# Changing a nanobody against a DUF3892 domain

The target is a DUF3892 domain-containing protein from Candidatus Saccharibacteria.

Target sequence: MAVRIRAITKPEGDERYEAISHYWANDVRGILIPLERNWFIDWLDANGTYAFVSEDGDEARCDVKYNGHVRFLQTRADASRANNLLNLPRKRL

Starting nanobody, numbered sequentially along the chain: QVQLQESGGGLVQAGGSLKLSCTASGLTFSFAAMGWFRQIARKKREFVASISSYRNTTNYLDSVKGRFIISRDDAKNTLYLQMNSLKPEDTAVYYCAARRGFDPTSSPEEYDYWGQGTQVTVSS

A model of the two together, with the target as the first chain:
């Protein structure tokens, strides 16, 4: 089952996808929990599924990218700006 | 094909201890949320304990809390339930269950895979 990301943790002022350290998703009780980037990417791969952003009823899938140093999730290029990981609410650990 | 197989059930006197095991194959065990359920004749399956795939968070049925300990060994693809201070009301068939979420639930309908069960009988 695909996972909806509802918030992100990243340094303030850093607008890069690879700066996101945690993706926040609801557990089955509806509680928002932080998922560490590497663990979450490994989990998505192991389950053959993907993460997505959803705003105003539309979904935008996230791809796993590698920049030579870290793996990270990035919203697909055909997504609207409203459905971008970088537009999600920020949360501190 | 995912398979879950329980073992370690049997007959034990009240106040005794028993350790159940559940071996998993056909899934990435370390990324599965796991649970133990039990069923007494003519009743619905009852949640006993669960353990998440992320950070190994545990949860317990109130009546077993402090007596039962759920644990997992991801290297051996095995889930455990240590049952201490057993009471006759703990007599049931115990089932191992797996969920492809990162967190478990107390609702049996949310689990994707089930073992065949192992009988635990606690005599007075």
């Amino acid at each position: 089952m695909a996972v909806r990301i509802r918030a992100i943790t990243k340094p303030e002022g850093d607008e890069r996808y690879e700066a996101i350290s945690h993706y926040w998703a609801n557990d089955v009780r509806g509680i928002l929990i932080p998922l560490e980037r590497n663990w979450f990417i490994d989990w998505l791969d192991a389950n053959g599924t993907y993460a997505f952003v959803s705003e105003d009823g539309d979904e935008a899938r996230c791809d796993v990218k590698y920049n030579g140093h870290v793996r990270f999730l990035q919203t697909r290029a055909d997504a609207s700006r409203a459905n971008n990981l970088l537009n999600l609410p920020r949360k501190r650990l | 094909q995912v398979q879950l197989q329980e073992s370690g059930g049997g007959l034990v006197q009240a106040g005794g201890s028993l350790k159940l095991s559940c071996t998993a194959s056909g899934l990435t065990f370390s990324f599965a949320a796991m649970g133990w359920f039990r069923q007494i004749a003519r009743k619905k399956r009852e949640f006993v304990a669960s353990i998440s795939s992320y950070r190994n968070t545990t949860n317990y049925l109130d009546s077993v809390k402090g007596r039962f300990i759920i644990s997992r060994d991801d290297a051996k693809n095995t889930l455990y339930l240590q049952m201490n201070s057993l009471k006759p009301e703990d007599t049931a068939v115990y089932y191992c269950a797996a969920r492809r979420g990162f967190d478990p639930t107390s609702s049996p309908e949310e689990y994707d895979y089930w073992g065949q069960g192992t009988q635990v009988t606690v005599s007075s």

Every structure and binding outcome here is computed rather than measured.

## Aromatic residues of the three loops

Q: Round 1 is F31Y in the binder's CDR1. F31 rests against target W39, D42, W43 and A46 on a helix, and its backbone hydrogen-bonds to W43. What does an added hydroxyl do?

A: The variant ranks about level with the starting design, which remains the running best. Y31 keeps those contacts and adds a hydrogen bond to target D42. That bond may merely replace bonds to water.

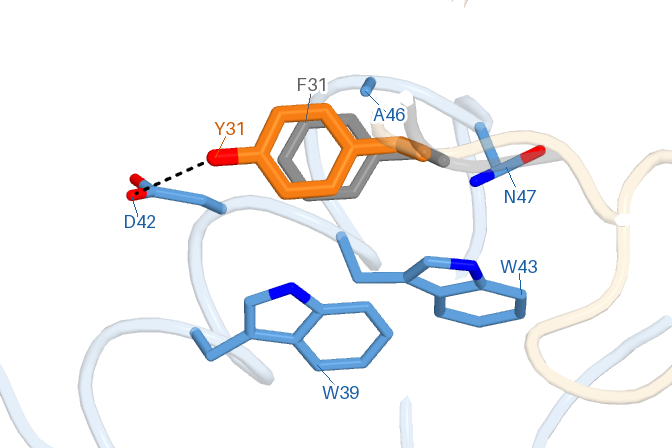
F31Y beside target W39, D42, W43 and A46, with the old side chain gray, the new one orange and target residues blue. The close-ups each come from a single predicted structure, whose polar contacts are dashed; some don't hold up in repeat predictions, and the text doesn't count them.

Q: In CDR3, binder F102 sits against a hydrophobic patch made of target V3, I33, L35, W39 and W43. How does F102P fare?

A: It is a poorer predicted binder and is dropped. The complex cannot be modelled reliably, but proline's small ring probably leaves much of the patch uncovered, and it also constrains the loop.

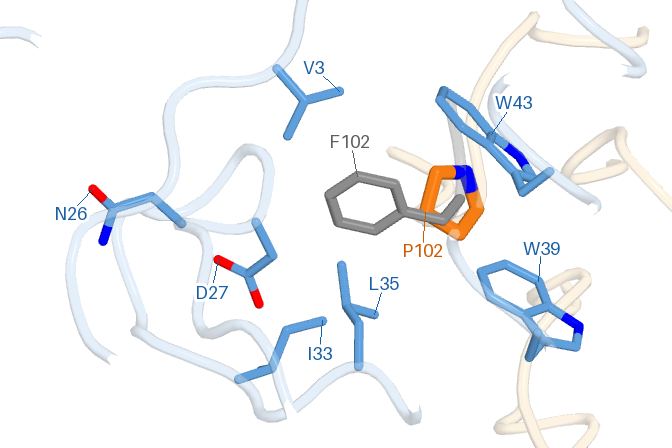
F102P laid onto the earlier design's pose, with target V3, I33, L35, W39 and W43.

Q: Round 3 tries F31P, at the binder residue whose ring lies along the target helix and whose backbone bonds to W43. What happens?

A: The change is predicted to be damaging and is not kept. Its placement on the target is uncertain. Unlike tyrosine, proline lacks both an aromatic ring and a backbone NH, so packing and backbone geometry could each suffer.

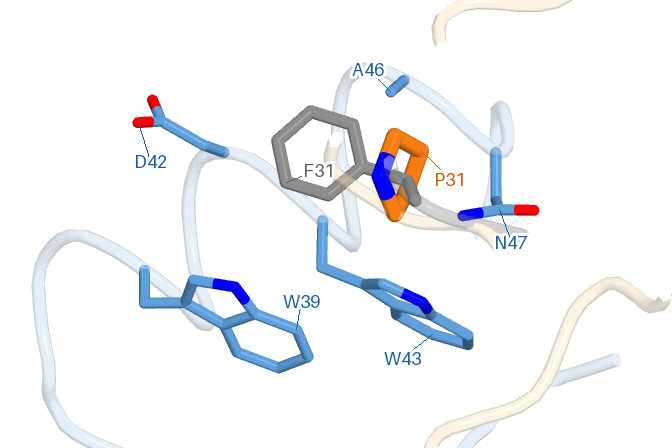
F31P with target W39, D42, W43 and A46.

Q: Binder Y54, in CDR2, hydrogen-bonds to the backbone of target P34 and E36 and leans on L35 and W39. What about the larger ring of Y54W?

A: It ranks worse, so tyrosine stays. No dependable model of the complex emerges. Tryptophan has no hydroxyl, and its ring NH likely cannot reproduce tyrosine's bonds to the target strand.

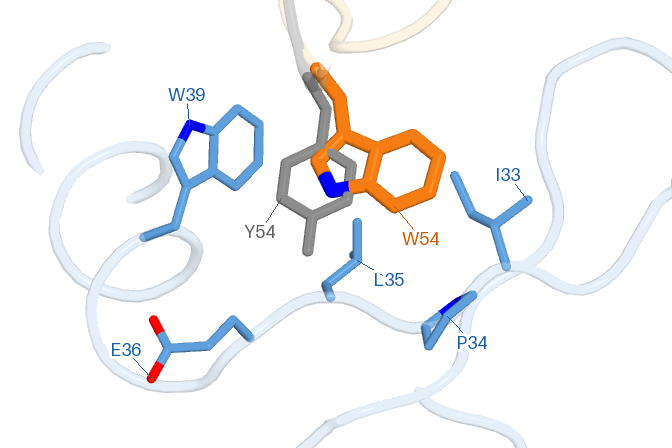
Y54W with target P34, L35, E36 and W39.

## The rim of CDR1 and the body of CDR3

Q: T28 in the binder's CDR1 only grazes target A46. What comes of T28L?

A: Leucine is predicted to diminish binding and is set aside. The binding arrangement becomes unclear, and so slight an original contact explains little. A longer side chain may fit poorly beside the helix.

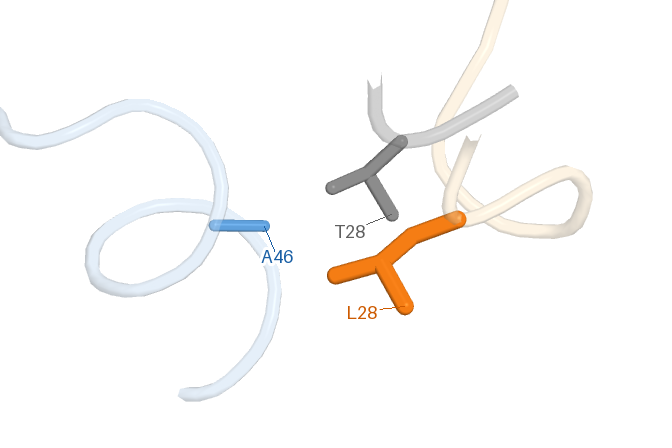
T28L next to target A46.

Q: Round 6 makes R99W in CDR3, where the binder's arginine brushes target V28. How does it compare?

A: It is predicted to be tolerated, with no gain, and R99 stays. W99 packs against V28 and binder Y54 gains contact with target E36, but binder F102 loses target V3. These shifts may cancel.

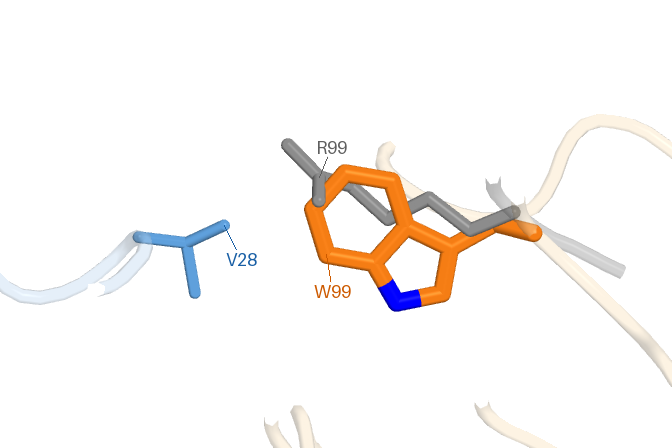
R99W next to target V28.

Q: Binder G101, also in CDR3, makes glancing contact with target W43. What does G101D do?

A: The ranking hardly moves, and the running best is unchanged. D101 meets W43 just as lightly. The loop can apparently accommodate a short polar side chain here, though it finds no new partner.

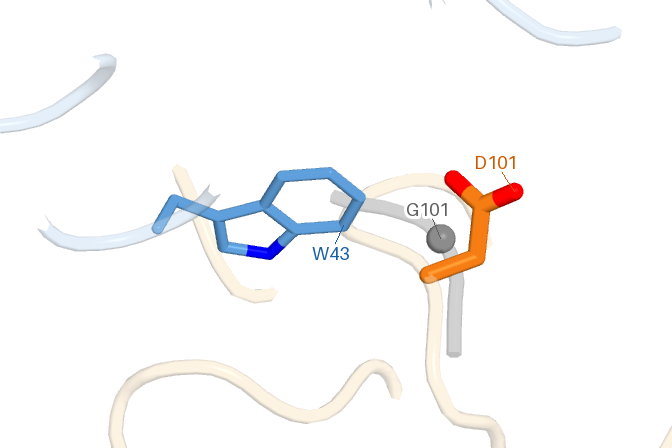
G101D next to target W43.

Q: F102L replaces the binder ring that covers target V3, I33, L35, W39 and W43 with a branched hydrophobic side chain. Where does it rank?

A: It ranks worse and is discarded, with no trustworthy bound structure to inspect. Taken with proline, leucine suggests that hydrophobicity alone is insufficient: the patch seems to need the reach and flat face of an aromatic ring.

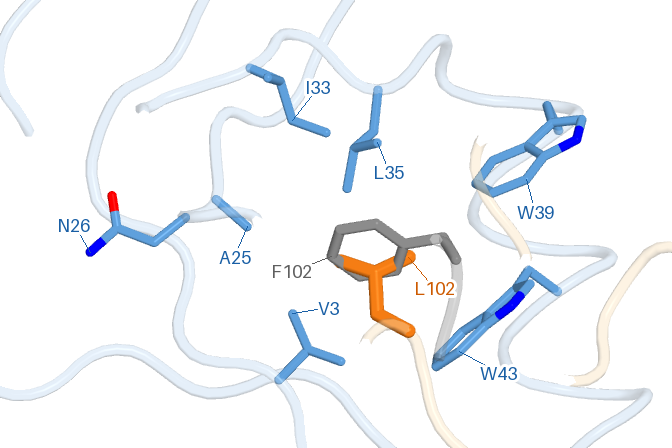
F102L with target V3, I33, L35, W39 and W43.

Q: R100 in the binder's CDR3 lightly touches target M1, W43 and N47. What follows from R100T?

A: The result is a poorer predicted binder, so arginine remains. The model is unsure how this variant docks. The faint original contacts give no clear explanation, though a short, branched threonine might alter the loop's shape.

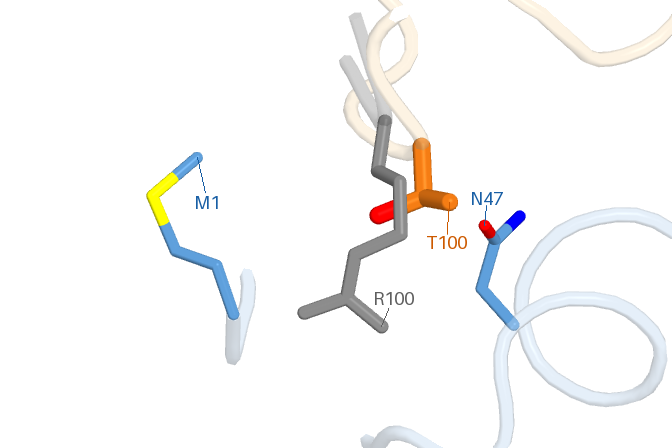
R100T with target M1 and N47.

Q: Round 10 is F102Y, adding a hydroxyl to the binder ring seated on target V3, I33, L35, W39 and W43. What is the effect?

A: It is predicted to boost binding and becomes the running best. Y102 retains the whole patch and hydrogen-bonds to the backbone of target N26, while binder Y54 picks up target E36. Tyrosine probably succeeds by preserving the ring that proline and leucine lack while reaching a polar partner at the patch's edge.

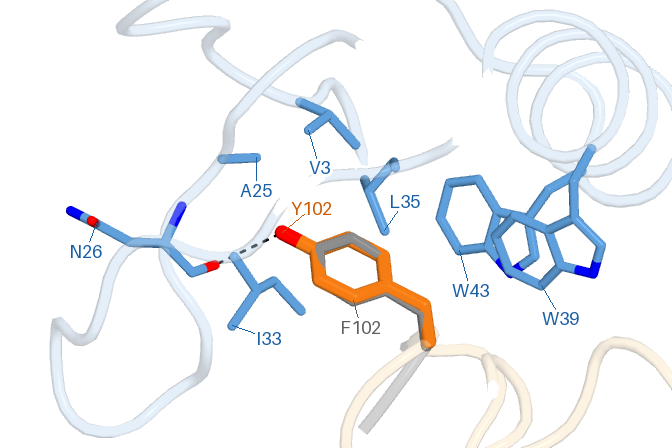
F102Y with target V3, N26, I33, L35, W39 and W43.

## Around the edges of the contact

Q: With Y102 in place, T28A shortens the binder threonine that skims target A46. Does the ranking move?

A: Not appreciably, and T28 is retained. Alanine skims A46 too, and binder R100 gains a hydrogen bond to the backbone of target N47 without evident benefit. Given the leucine result, small size seems to matter more here than the hydroxyl.

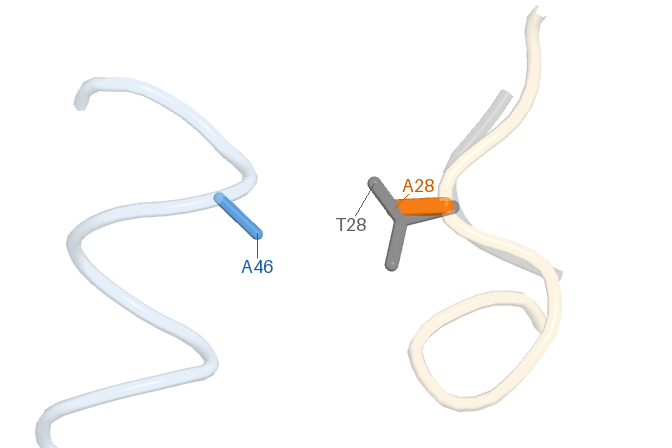
T28A next to target A46.

Q: E110, late in the binder's CDR3, has no consistent contact with the target. What does E110W bring?

A: Predicted binding is much the same, so the change is not adopted. W110 has no consistent contact either, and presumably lies too far away for its large surface to help.

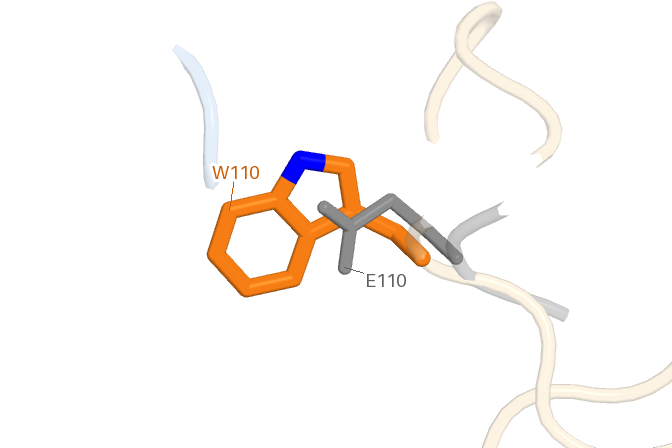
E110W, with no target residue close enough to be drawn.

Q: In the running best, binder G101 just reaches target M1 and W43. How does G101L fare?

A: It ranks far worse and is rejected. No bound arrangement is well supported. Since aspartate was tolerated, glycine itself does not seem essential; leucine's greater bulk or hydrophobicity may disturb the loop. Aspartate was tried beside F102 rather than Y102, however, so the comparison is imperfect.

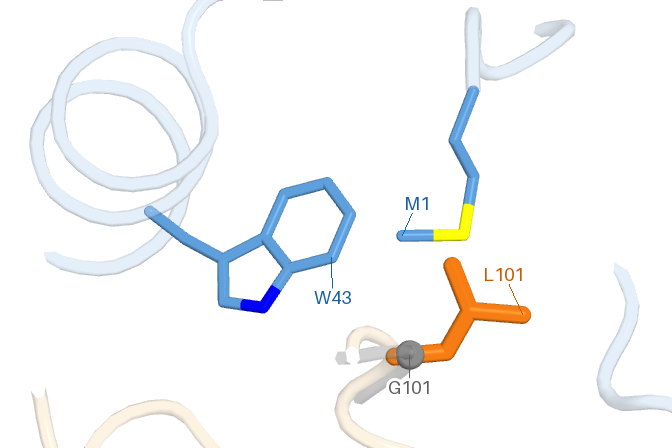
G101L laid onto the earlier design's pose, with target M1 and W43.

Q: Round 14 makes A33S in CDR1, at a binder residue with no lasting target contact. What happens?

A: Serine is predicted to be advantageous and joins Y102 in the running best. S33 also stays clear of the target, but the backbone of binder R100 now hydrogen-bonds to target W43. The effect is probably indirect, perhaps through a small adjustment in how CDR3 sits.

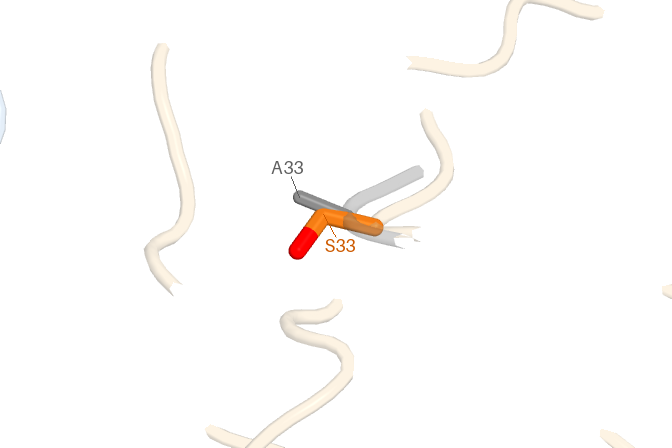
A33S, with no target residue close enough to be drawn.

## CDR3 by the target's D27 and V28, and CDR2 by its strands

Q: Binder P104, in CDR3, makes only a faint contact with target V28. What does P104A do?

A: The variant is a far better predicted binder, and A104 is carried forward with S33 and Y102. Alanine touches V28 just as faintly, so contacts do not account for the gain. Removing proline's backbone constraint may let neighbouring binder Y102 and D103 settle more comfortably.

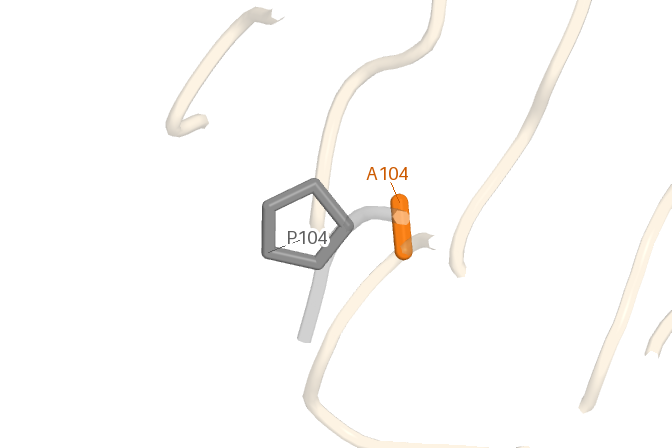
P104A, with no target residue close enough to be drawn.

Q: Binder D103 lies against target D27 and V28 and hydrogen-bonds to the V28 backbone, with its negative charge close to that of D27. What about the uncharged D103Y?

A: It is predicted to diminish binding sharply, and aspartate stays. Y103 still packs against D27 and V28, and the like-charge pairing is gone, but so is the hydrogen bond. That bond, or aspartate's compact fit, apparently outweighs any repulsion.

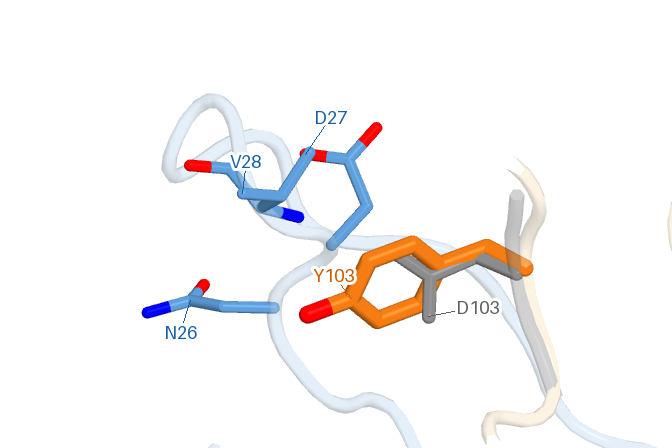
D103Y with target N26, D27 and V28.

Q: R55 in the binder's CDR2 brushes target H22 and P34. How does R55N compare?

A: It ranks far worse and is not taken up. The shorter asparagine has no steady contact with the target. Losing such light contacts hardly explains so large a drop; arginine's positive charge or its influence on the loop holding binder Y54 might contribute.

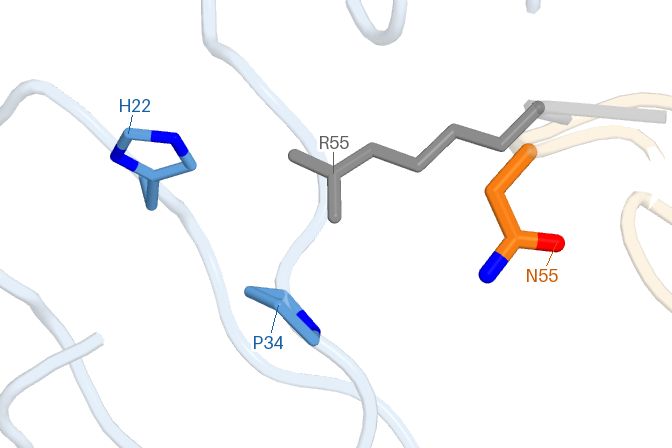
R55N with target H22 and P34.

## What this target wants

The best design overall carries A33S + F102Y + P104A and ranks far better than the start, with a confidently predicted interface.

Final sequence: QVQLQESGGGLVQAGGSLKLSCTASGLTFSFASMGWFRQIARKKREFVASISSYRNTTNYLDSVKGRFIISRDDAKNTLYLQMNSLKPEDTAVYYCAARRGYDATSSPEEYDYWGQGTQVTVSS

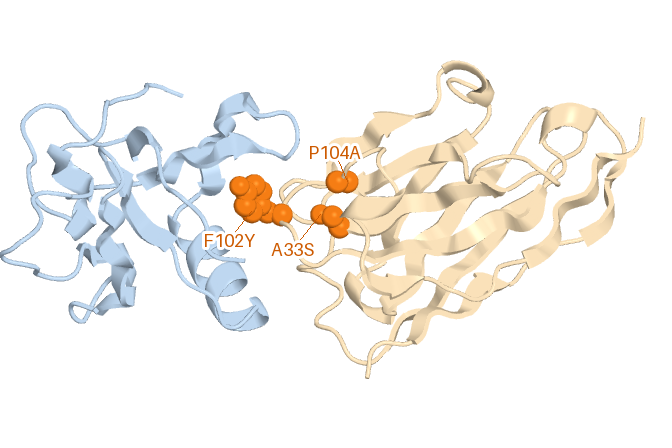
The final complex, with the target pale blue, the binder pale orange and the side chains that differ from the start as orange spheres.

The predictions favor aromatic rings from all three binder loops gathered around target W39. At binder position 102 they favor tyrosine, covering target V3, I33, L35, W39 and W43 and bonding to the N26 backbone. Position 31 takes phenylalanine or tyrosine against the helix, with its backbone bonded to target W43. Position 54 prefers tyrosine to tryptophan, apparently for its bonds to the backbone of target P34 and E36.

Hydrogen bonds to the target's backbone recur: binder D103 makes one to V28 and is favored over tyrosine despite the nearby negative charge. Around this core, the predictions favor serine at binder position 33, alanine at 104, arginine at 55 and 100, and small residues at 28 and 101.

They disfavor proline at binder positions 31, 102 and 104, leucine at 28, 101 and 102, and shortening R55 to asparagine or R100 to threonine. Tryptophan at 99 or 110 earns nothing. An extra contact does not guarantee better predicted binding, and residues that scarcely reach the target can matter greatly, perhaps by positioning those that do.